Side-chain changes in a nanobody against a molybdopterin synthase sulfur carrier subunit

The target, the Cellulomonas molybdopterin synthase sulfur carrier subunit: MTTTPSHTTGTPPVTAADVPVTTVRYFAAAAEAAGVDTEQVPVPVGATVGTLLDALAARHGTALQDVAARCALLVDGVLHRNRDEPLGTPSRVDVLPPFAGG

The starting nanobody: EVQLVESGGGLVKPGGSLRLSCAASGRAISDLSMAWFRQAPGKEREFVSAILRIGLKIYADSVKGRFTISRDNAKNSLYLQMNSLRAEDTAVYYCAATLNAFDDFDDDDFDYWGQGTLVTVSS

Predicted structure:
């Protein structure tokens, strides 16, 4: 038995459709709208703030879409406000809605 | 009413470090979202860094990895540790705070401001 197919590091576990995955954290109203506090989300190379926000809204429905229109993204702790900004290959994206003081 | 007083500015050589402080009074800083802004000569005031009431730290891209925001609730003070300073960091630095919602980290989002402290980075 020369194939050792039961466990092989040579098998590409990913295809051309495999996409970098990023930890997305949702805060406050965004977490309520998404229904989760954190999740793993595919973020294709070349994605922008806008395309990610649109994908998250598609994933979680119109409640998140409404909230996301007023959210900023933190990409590895760096504030991104402009929808055209490229994301690169971040480790973490935080979805940050407006925070109320009172 | 919240009052904010900055200190720690000065003249420093490129590559040097400074630590800015902002003493708050009138309210516990644990109730506030707080930020640092800066204004270079002839430019609009720009966002540098924030720490939200929940403790989340936020940085402008231009300072990420060089500046660190922190707070000390016992001293009711906000800090900005500035390392690897460059000439383009020369500015008056302002401490700002809000109890209210905000969404853009713009000047209009912050209700309370300090007087500013001058940082000059020059050889």

The site combines nonpolar strand residues of the target (Phe27, Leu74, Val78, Leu79, Leu96) with loop residues including Gly77, Arg81, Pro97 and Phe99. Numbering is sequential along each chain and follows no antibody scheme. Every change is made to the binder, and each variant is compared with the baseline, the best design so far. All effects come from comparing modelled interfaces, so structures and outcomes alike are computed, not measured.

1. Leu56 in CDR2 rests against target Phe27, Leu74 and Leu96. What does Leu56→Arg do? Prediction: Computed binding goes down. The variant has no reliable pose, probably because a charge is poorly accommodated on this nonpolar patch.

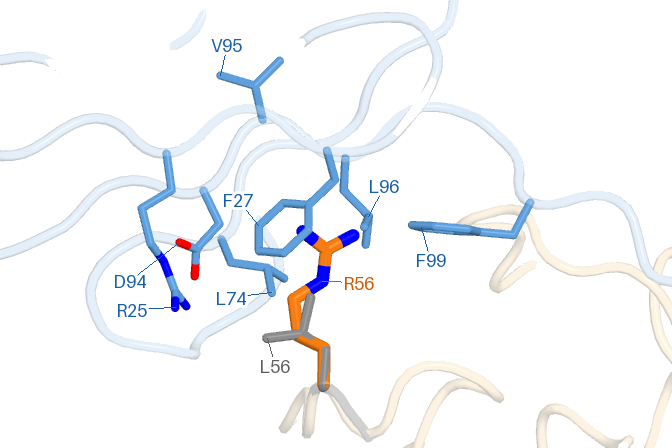
Leu56→Arg, with the old side chain gray, the new one orange and target residues, including Phe27, Leu74 and Leu96, blue. Throughout, dashed lines are the polar contacts of just the one model drawn; the description keeps to bonds found in a majority of the models.

2. Arg53 in CDR2 touches target Gly101 and hydrogen-bonds to its backbone. What follows from Arg53→Asp? Prediction: The variant is predicted to bind more weakly. Its placement is uncertain, but aspartate is shorter and cannot donate that hydrogen bond, which may explain the drop.

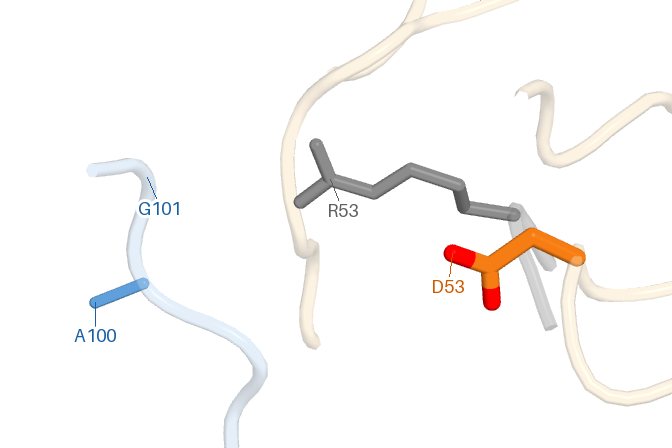
Arg53→Asp beside target Ala100 and Gly101.

3. Ile58 in CDR2 contacts target Leu74. How does Ile58→Leu fare? Prediction: Predicted affinity is lower, and no clear pose emerges. The two residues are isomers, so the position of the branch likely matters.

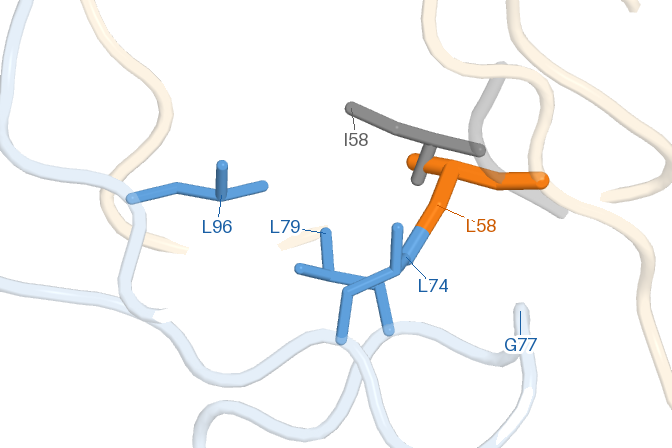
Ile58→Leu with target Leu74, Leu79 and Leu96.

4. Asp103 in CDR3 lies against target Pro98. What is the effect of Asp103→Trp? Prediction: Computed binding falls. The complex is not modelled with confidence; the large indole may be hard to fit into this loop.

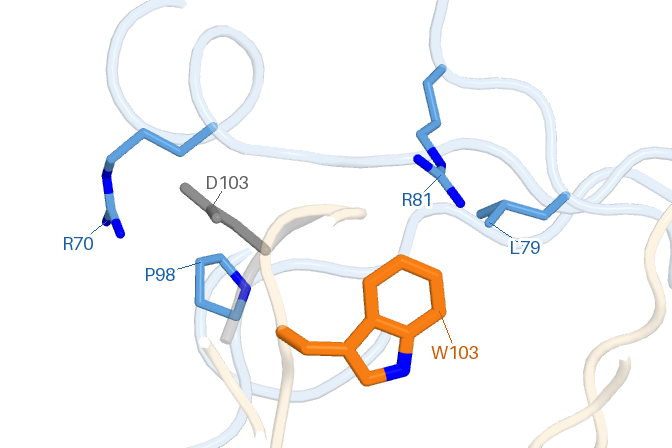
Asp103→Trp near target Arg81 and Pro98.

5. Binder Arg53 hydrogen-bonds to target Gly101, which binder Leu99 grazes, and binder Phe105 meets target Leu79. What happens with Arg53→Lys, Leu99→Thr and Phe105→Ser? Prediction: This combination is predicted to bind more weakly. Losing the aromatic ring is a plausible cause, but the pose is unreliable and the changes cannot be separated.

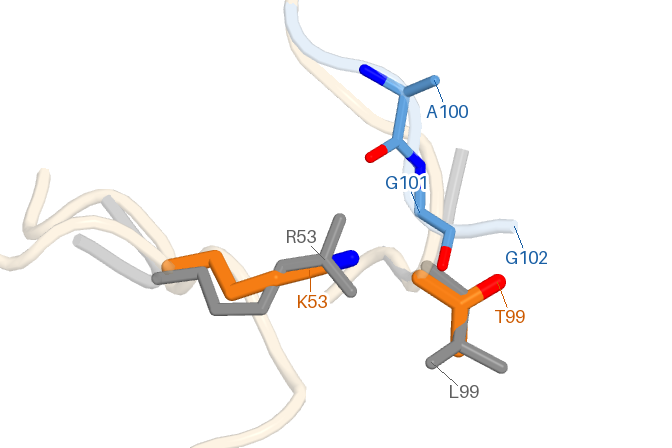
Arg53→Lys and Leu99→Thr near target Ala100, Gly101 and Gly102.

6. Lys57 in CDR2 only brushes target Leu74 and Gly77. What does Lys57→Phe do? Prediction: It lowers predicted affinity. No dependable pose results, and the lysine's faint contacts do not explain why.

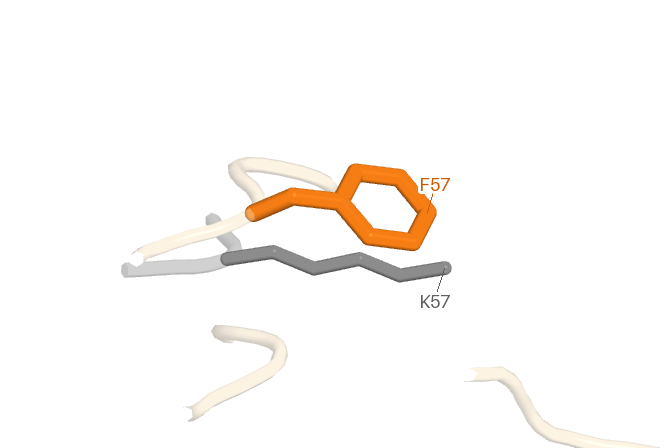
Lys57→Phe, with no target residue near enough to draw.

7. Leu99 in CDR3 makes glancing contact with target Gly101. How does Leu99→His compare? Prediction: Computed binding goes down, so the starting design remains the baseline. The variant's placement is unclear, and so marginal a contact offers no explanation.

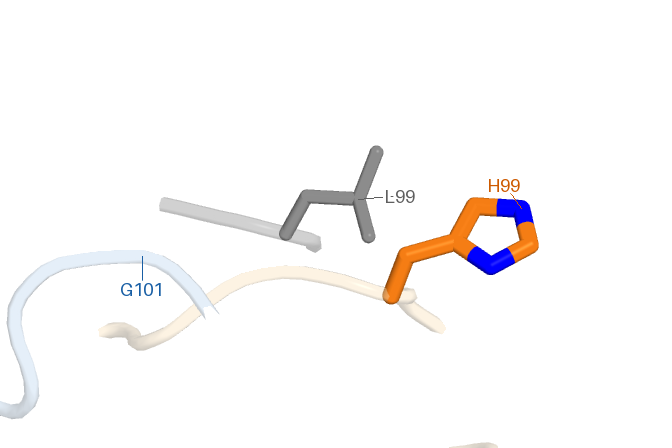
Leu99→His beside target Gly101.

8. Binder Tyr59 forms backbone hydrogen bonds with target Gly77 and Leu79. In CDR3, Ala101 touches target Ala100, and the backbone of binder Asp104 bonds to target Arg81. What follows from Tyr59→Ile, Ala101→Glu and Asp104→Gly? Prediction: The variant is predicted to bind more tightly, and all three changes enter the baseline. Ile59 keeps the backbone bonds and adds contact with target Val78, Glu101 meets target Phe99, and Gly104 has no steady partner. Binder Lys64 loses its hydrogen bond to target Asp76, and binder Asp103 loosens from target Pro98. The new packing or a more flexible CDR3 may help, but no single change can be credited.

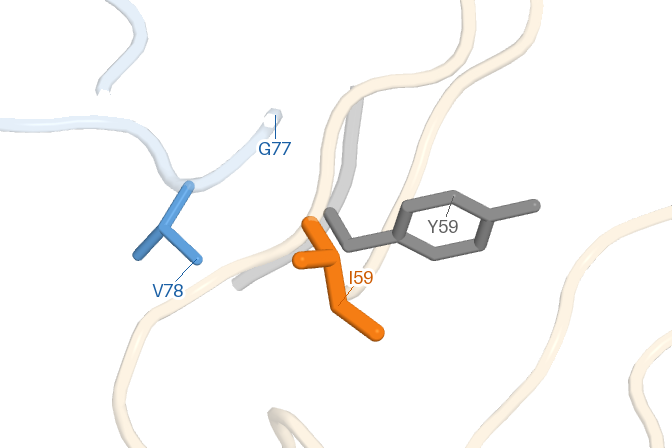
Tyr59→Ile with target Gly77 and Val78.

9. Binder Ile59 pairs with the target backbone and leans on target Val78. What is the effect of Ile59→Thr? Prediction: Predicted affinity is far lower, with no trustworthy pose. Threonine is similarly branched but smaller and polar, which suggests that nonpolar contact matters here.

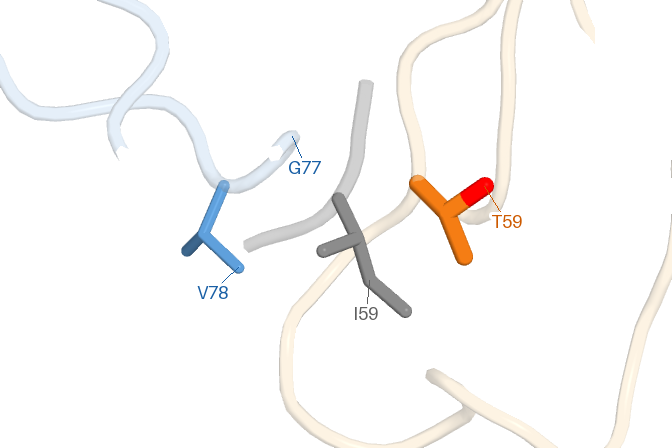
Ile59→Thr with target Gly77 and Val78.

10. Binder Leu52 contacts target Leu96, and binder Asn100 grazes target Gly101. Binder Phe102 lies against target Ala72 and Leu96 through Phe99, bonding to the last through its backbone. How do Leu52→Phe, Asn100→Ser and Phe102→Leu fare? Prediction: Computed binding drops sharply, and the pose is uncertain. Leucine may not replace the broad ring at 102, or Phe52 may crowd its neighbors; neither is tested alone.

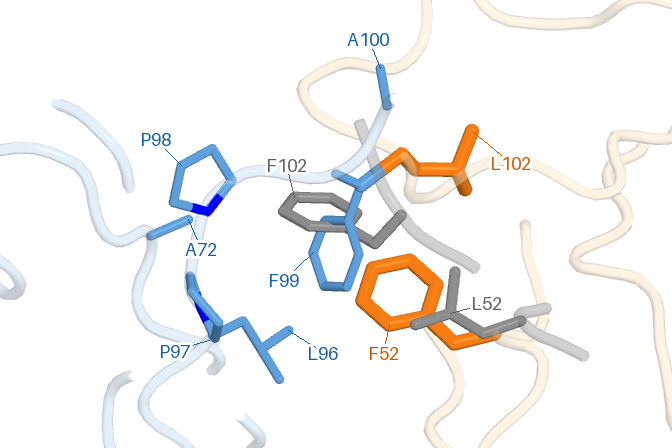
Phe102→Leu and Leu52→Phe near target Ala72, Leu96, Pro97 and Phe99.

11. Binder Leu56 still sits on target Phe27, Leu74 and Leu96. What happens with Leu56→Asn? Prediction: The variant is predicted to bind far more weakly. It cannot be placed reliably, likely because an amide gives up water here without gaining hydrogen-bond partners.

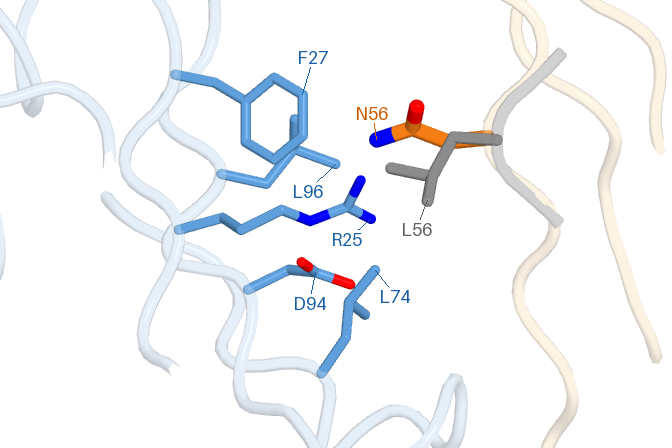
Leu56→Asn with target Phe27, Leu74 and Leu96.

12. Binder Leu56 covers that same patch, Ile59 meets target Gly77, Val78 and Leu79, and binder Asp109 has no steady contact. What do Leu56→Ile, Ile59→Tyr and Asp109→Glu do? Prediction: Predicted affinity is much lower, without a clear pose. Altered branching at 56 or the return of tyrosine at 59 could disturb packing, though the cause is not isolated.

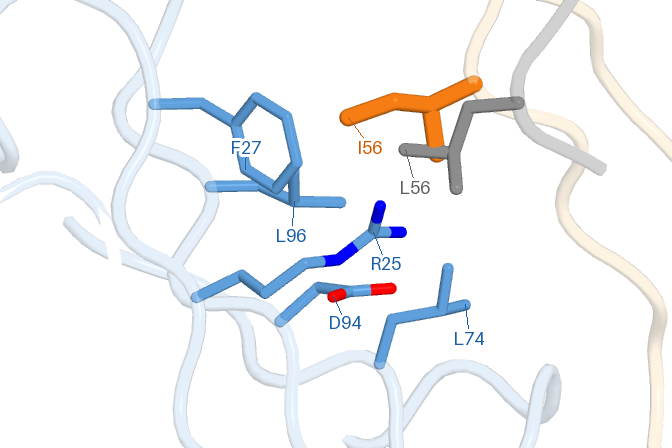
Leu56→Ile with target Phe27, Leu74 and Leu96.

13. Binder Lys57 and Asn100 brush target Gly77 and Gly101, respectively. Binder Phe105 contacts target Ala72 and Leu79, and its backbone bonds to target Arg81. What follows from Lys57→Tyr, Asn100→Ala and Phe105→Gly? Prediction: Computed binding goes down steeply, leaving no dependable structure. Removing the ring at 105 may leave a gap, although an aromatic at 57 is also unfavorable in variant 6.

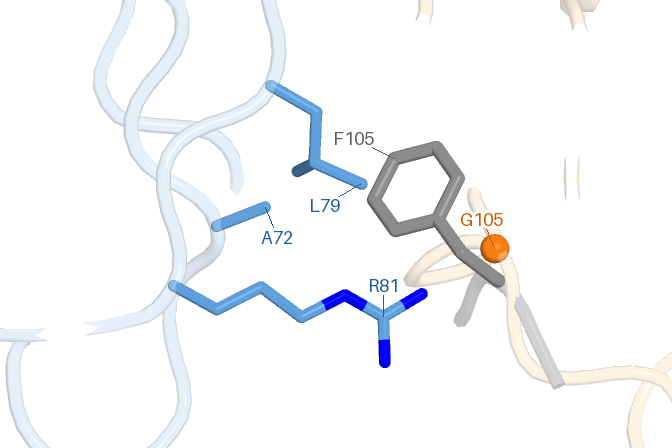
Phe105→Gly near target Ala72, Leu79 and Arg81.

14. Ile54 in CDR2 rests on target Phe27. How does Ile54→Glu compare? Prediction: This variant is predicted to bind much more weakly. Its pose is unresolved; a carboxylate is presumably a poor partner for the aromatic ring.

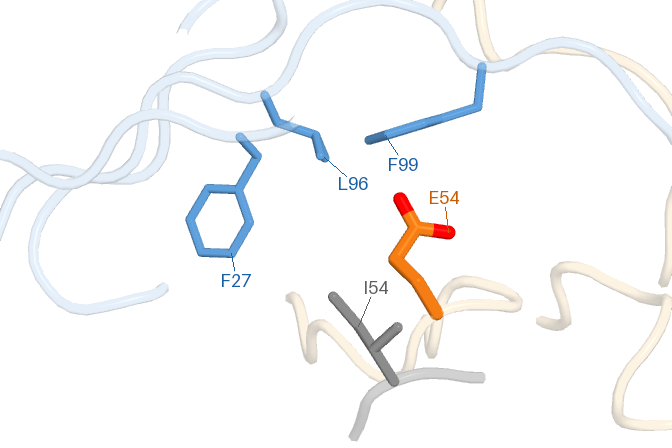
Ile54→Glu near target Phe27, Leu96 and Phe99.

15. Binder Ile58 touches target Leu74. What does Ile58→Val do? Prediction: Predicted affinity is higher, and Val58 joins the baseline. Valine keeps the contact with target Leu74. Given the leucine result, this spot seems to suit a compact side chain branched at the beta carbon.

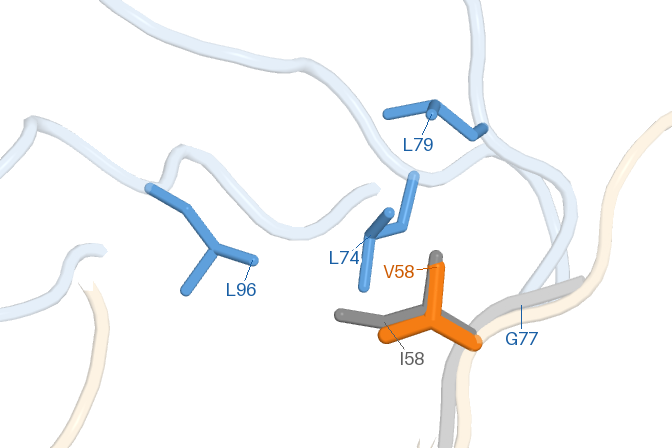
Ile58→Val with target Leu74, Leu79 and Leu96.

16. Binder Asp103 now only skims target Pro98 and Phe99. What is the effect of Asp103→Pro? Prediction: Computed binding goes up greatly, and Pro103 is carried forward. Proline itself just grazes target Phe99, but binder Phe102 gains contact with target Phe27 and Ala28 while leaving target Pro98. Binder Leu56 and Glu101 lose their contacts with target Leu96 and Phe99, respectively. Proline probably stiffens CDR3 in a shape that seats the neighboring ring better.

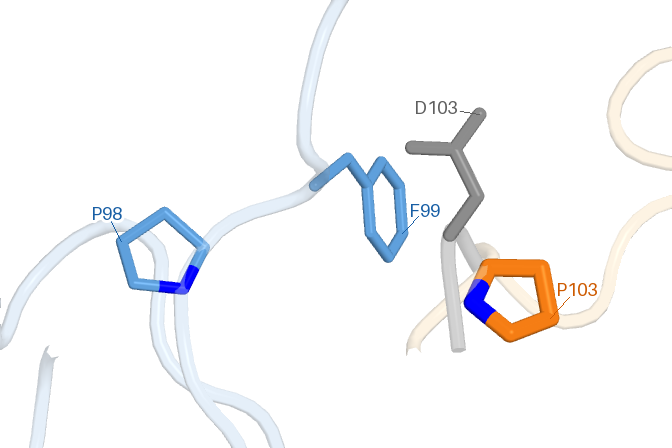
Asp103→Pro beside target Pro98 and Phe99.

17. Binder Phe105 lies on target Leu79 and Leu96, with its backbone bonded to target Arg81. How does Phe105→Trp fare? Prediction: Predicted affinity is lower. Tryptophan keeps both leucine contacts and touches target Arg81, and binder Asp109 reaches target Phe99, but the backbone hydrogen bond is gone. The larger ring may push the loop out of bonding position.

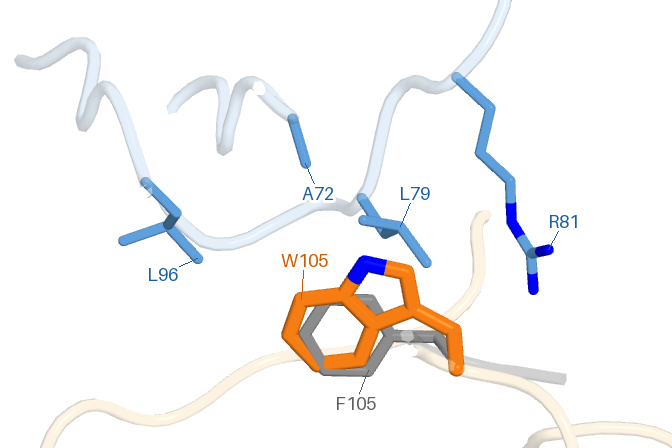
Phe105→Trp with target Leu79, Arg81 and Leu96.

18. Binder Val58 contacts target Leu74 and Leu79, binder Ile59 runs along target Gly77 to Leu79, and binder Gly104 brushes target Phe99. What happens with Val58→Asp, Ile59→Met and Gly104→Ser? Prediction: Computed binding falls far below the baseline, with no convincing pose. A charge between two leucines is a likely cause, though the other changes may contribute.

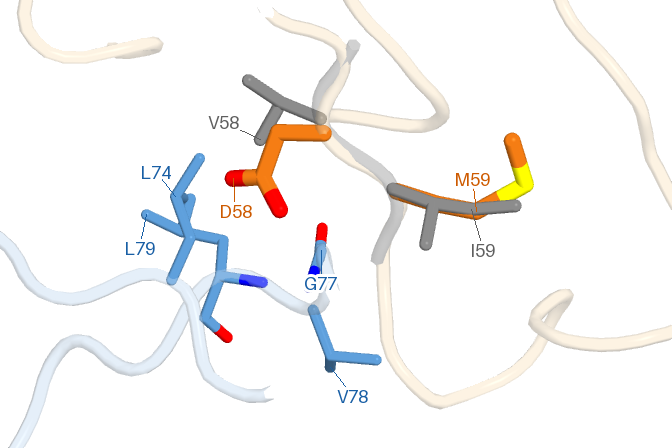
Val58→Asp and Ile59→Met with target Leu74, Gly77, Val78 and Leu79.

The best design overall is variant 16, which carries Ile58→Val, Tyr59→Ile, Ala101→Glu, Asp103→Pro and Asp104→Gly. Its interface is modelled with confidence, and it is predicted to bind far more tightly than the start.

Its sequence: EVQLVESGGGLVKPGGSLRLSCAASGRAISDLSMAWFRQAPGKEREFVSAILRIGLKVIADSVKGRFTISRDNAKNSLYLQMNSLRAEDTAVYYCAATLNEFPGFDDDDFDYWGQGTLVTVSS

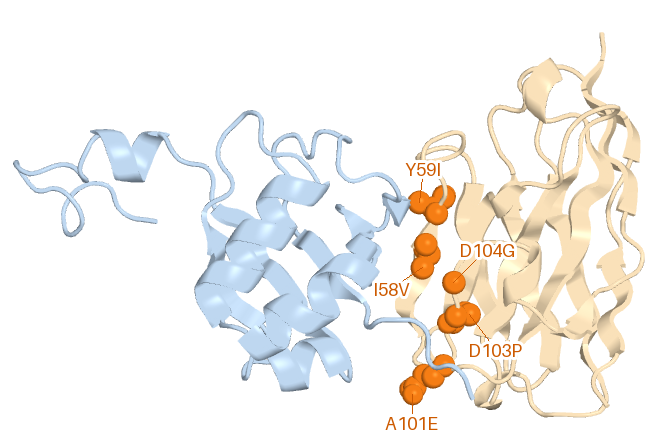
The final complex, with the target pale blue, the binder pale orange and side chains that differ from the start as orange spheres.

Against this target, the predictions favor aliphatic CDR2 side chains: Ile54 and Leu56 on target Phe27, Val58 against target Leu74 and Leu79, and Ile59 on target Val78, its backbone paired with target Gly77 and Leu79. Framework Phe47 adds contact with target Leu79, and framework Asp61 and Lys64 with target Val78.

In CDR3 they favor Phe102 against target Phe27, Ala28, Leu96 and Pro97, followed by a proline at binder position 103. Binder Phe105 covers target Leu79 and Leu96 and bonds through its backbone to target Arg81, which also forms a salt bridge with binder Asp106. The predictions argue against polar or charged side chains at binder positions 54, 56 and 59, aspartate at 53, phenylalanine at 57, leucine at 58, histidine at 99, and tryptophan at 103 or 105.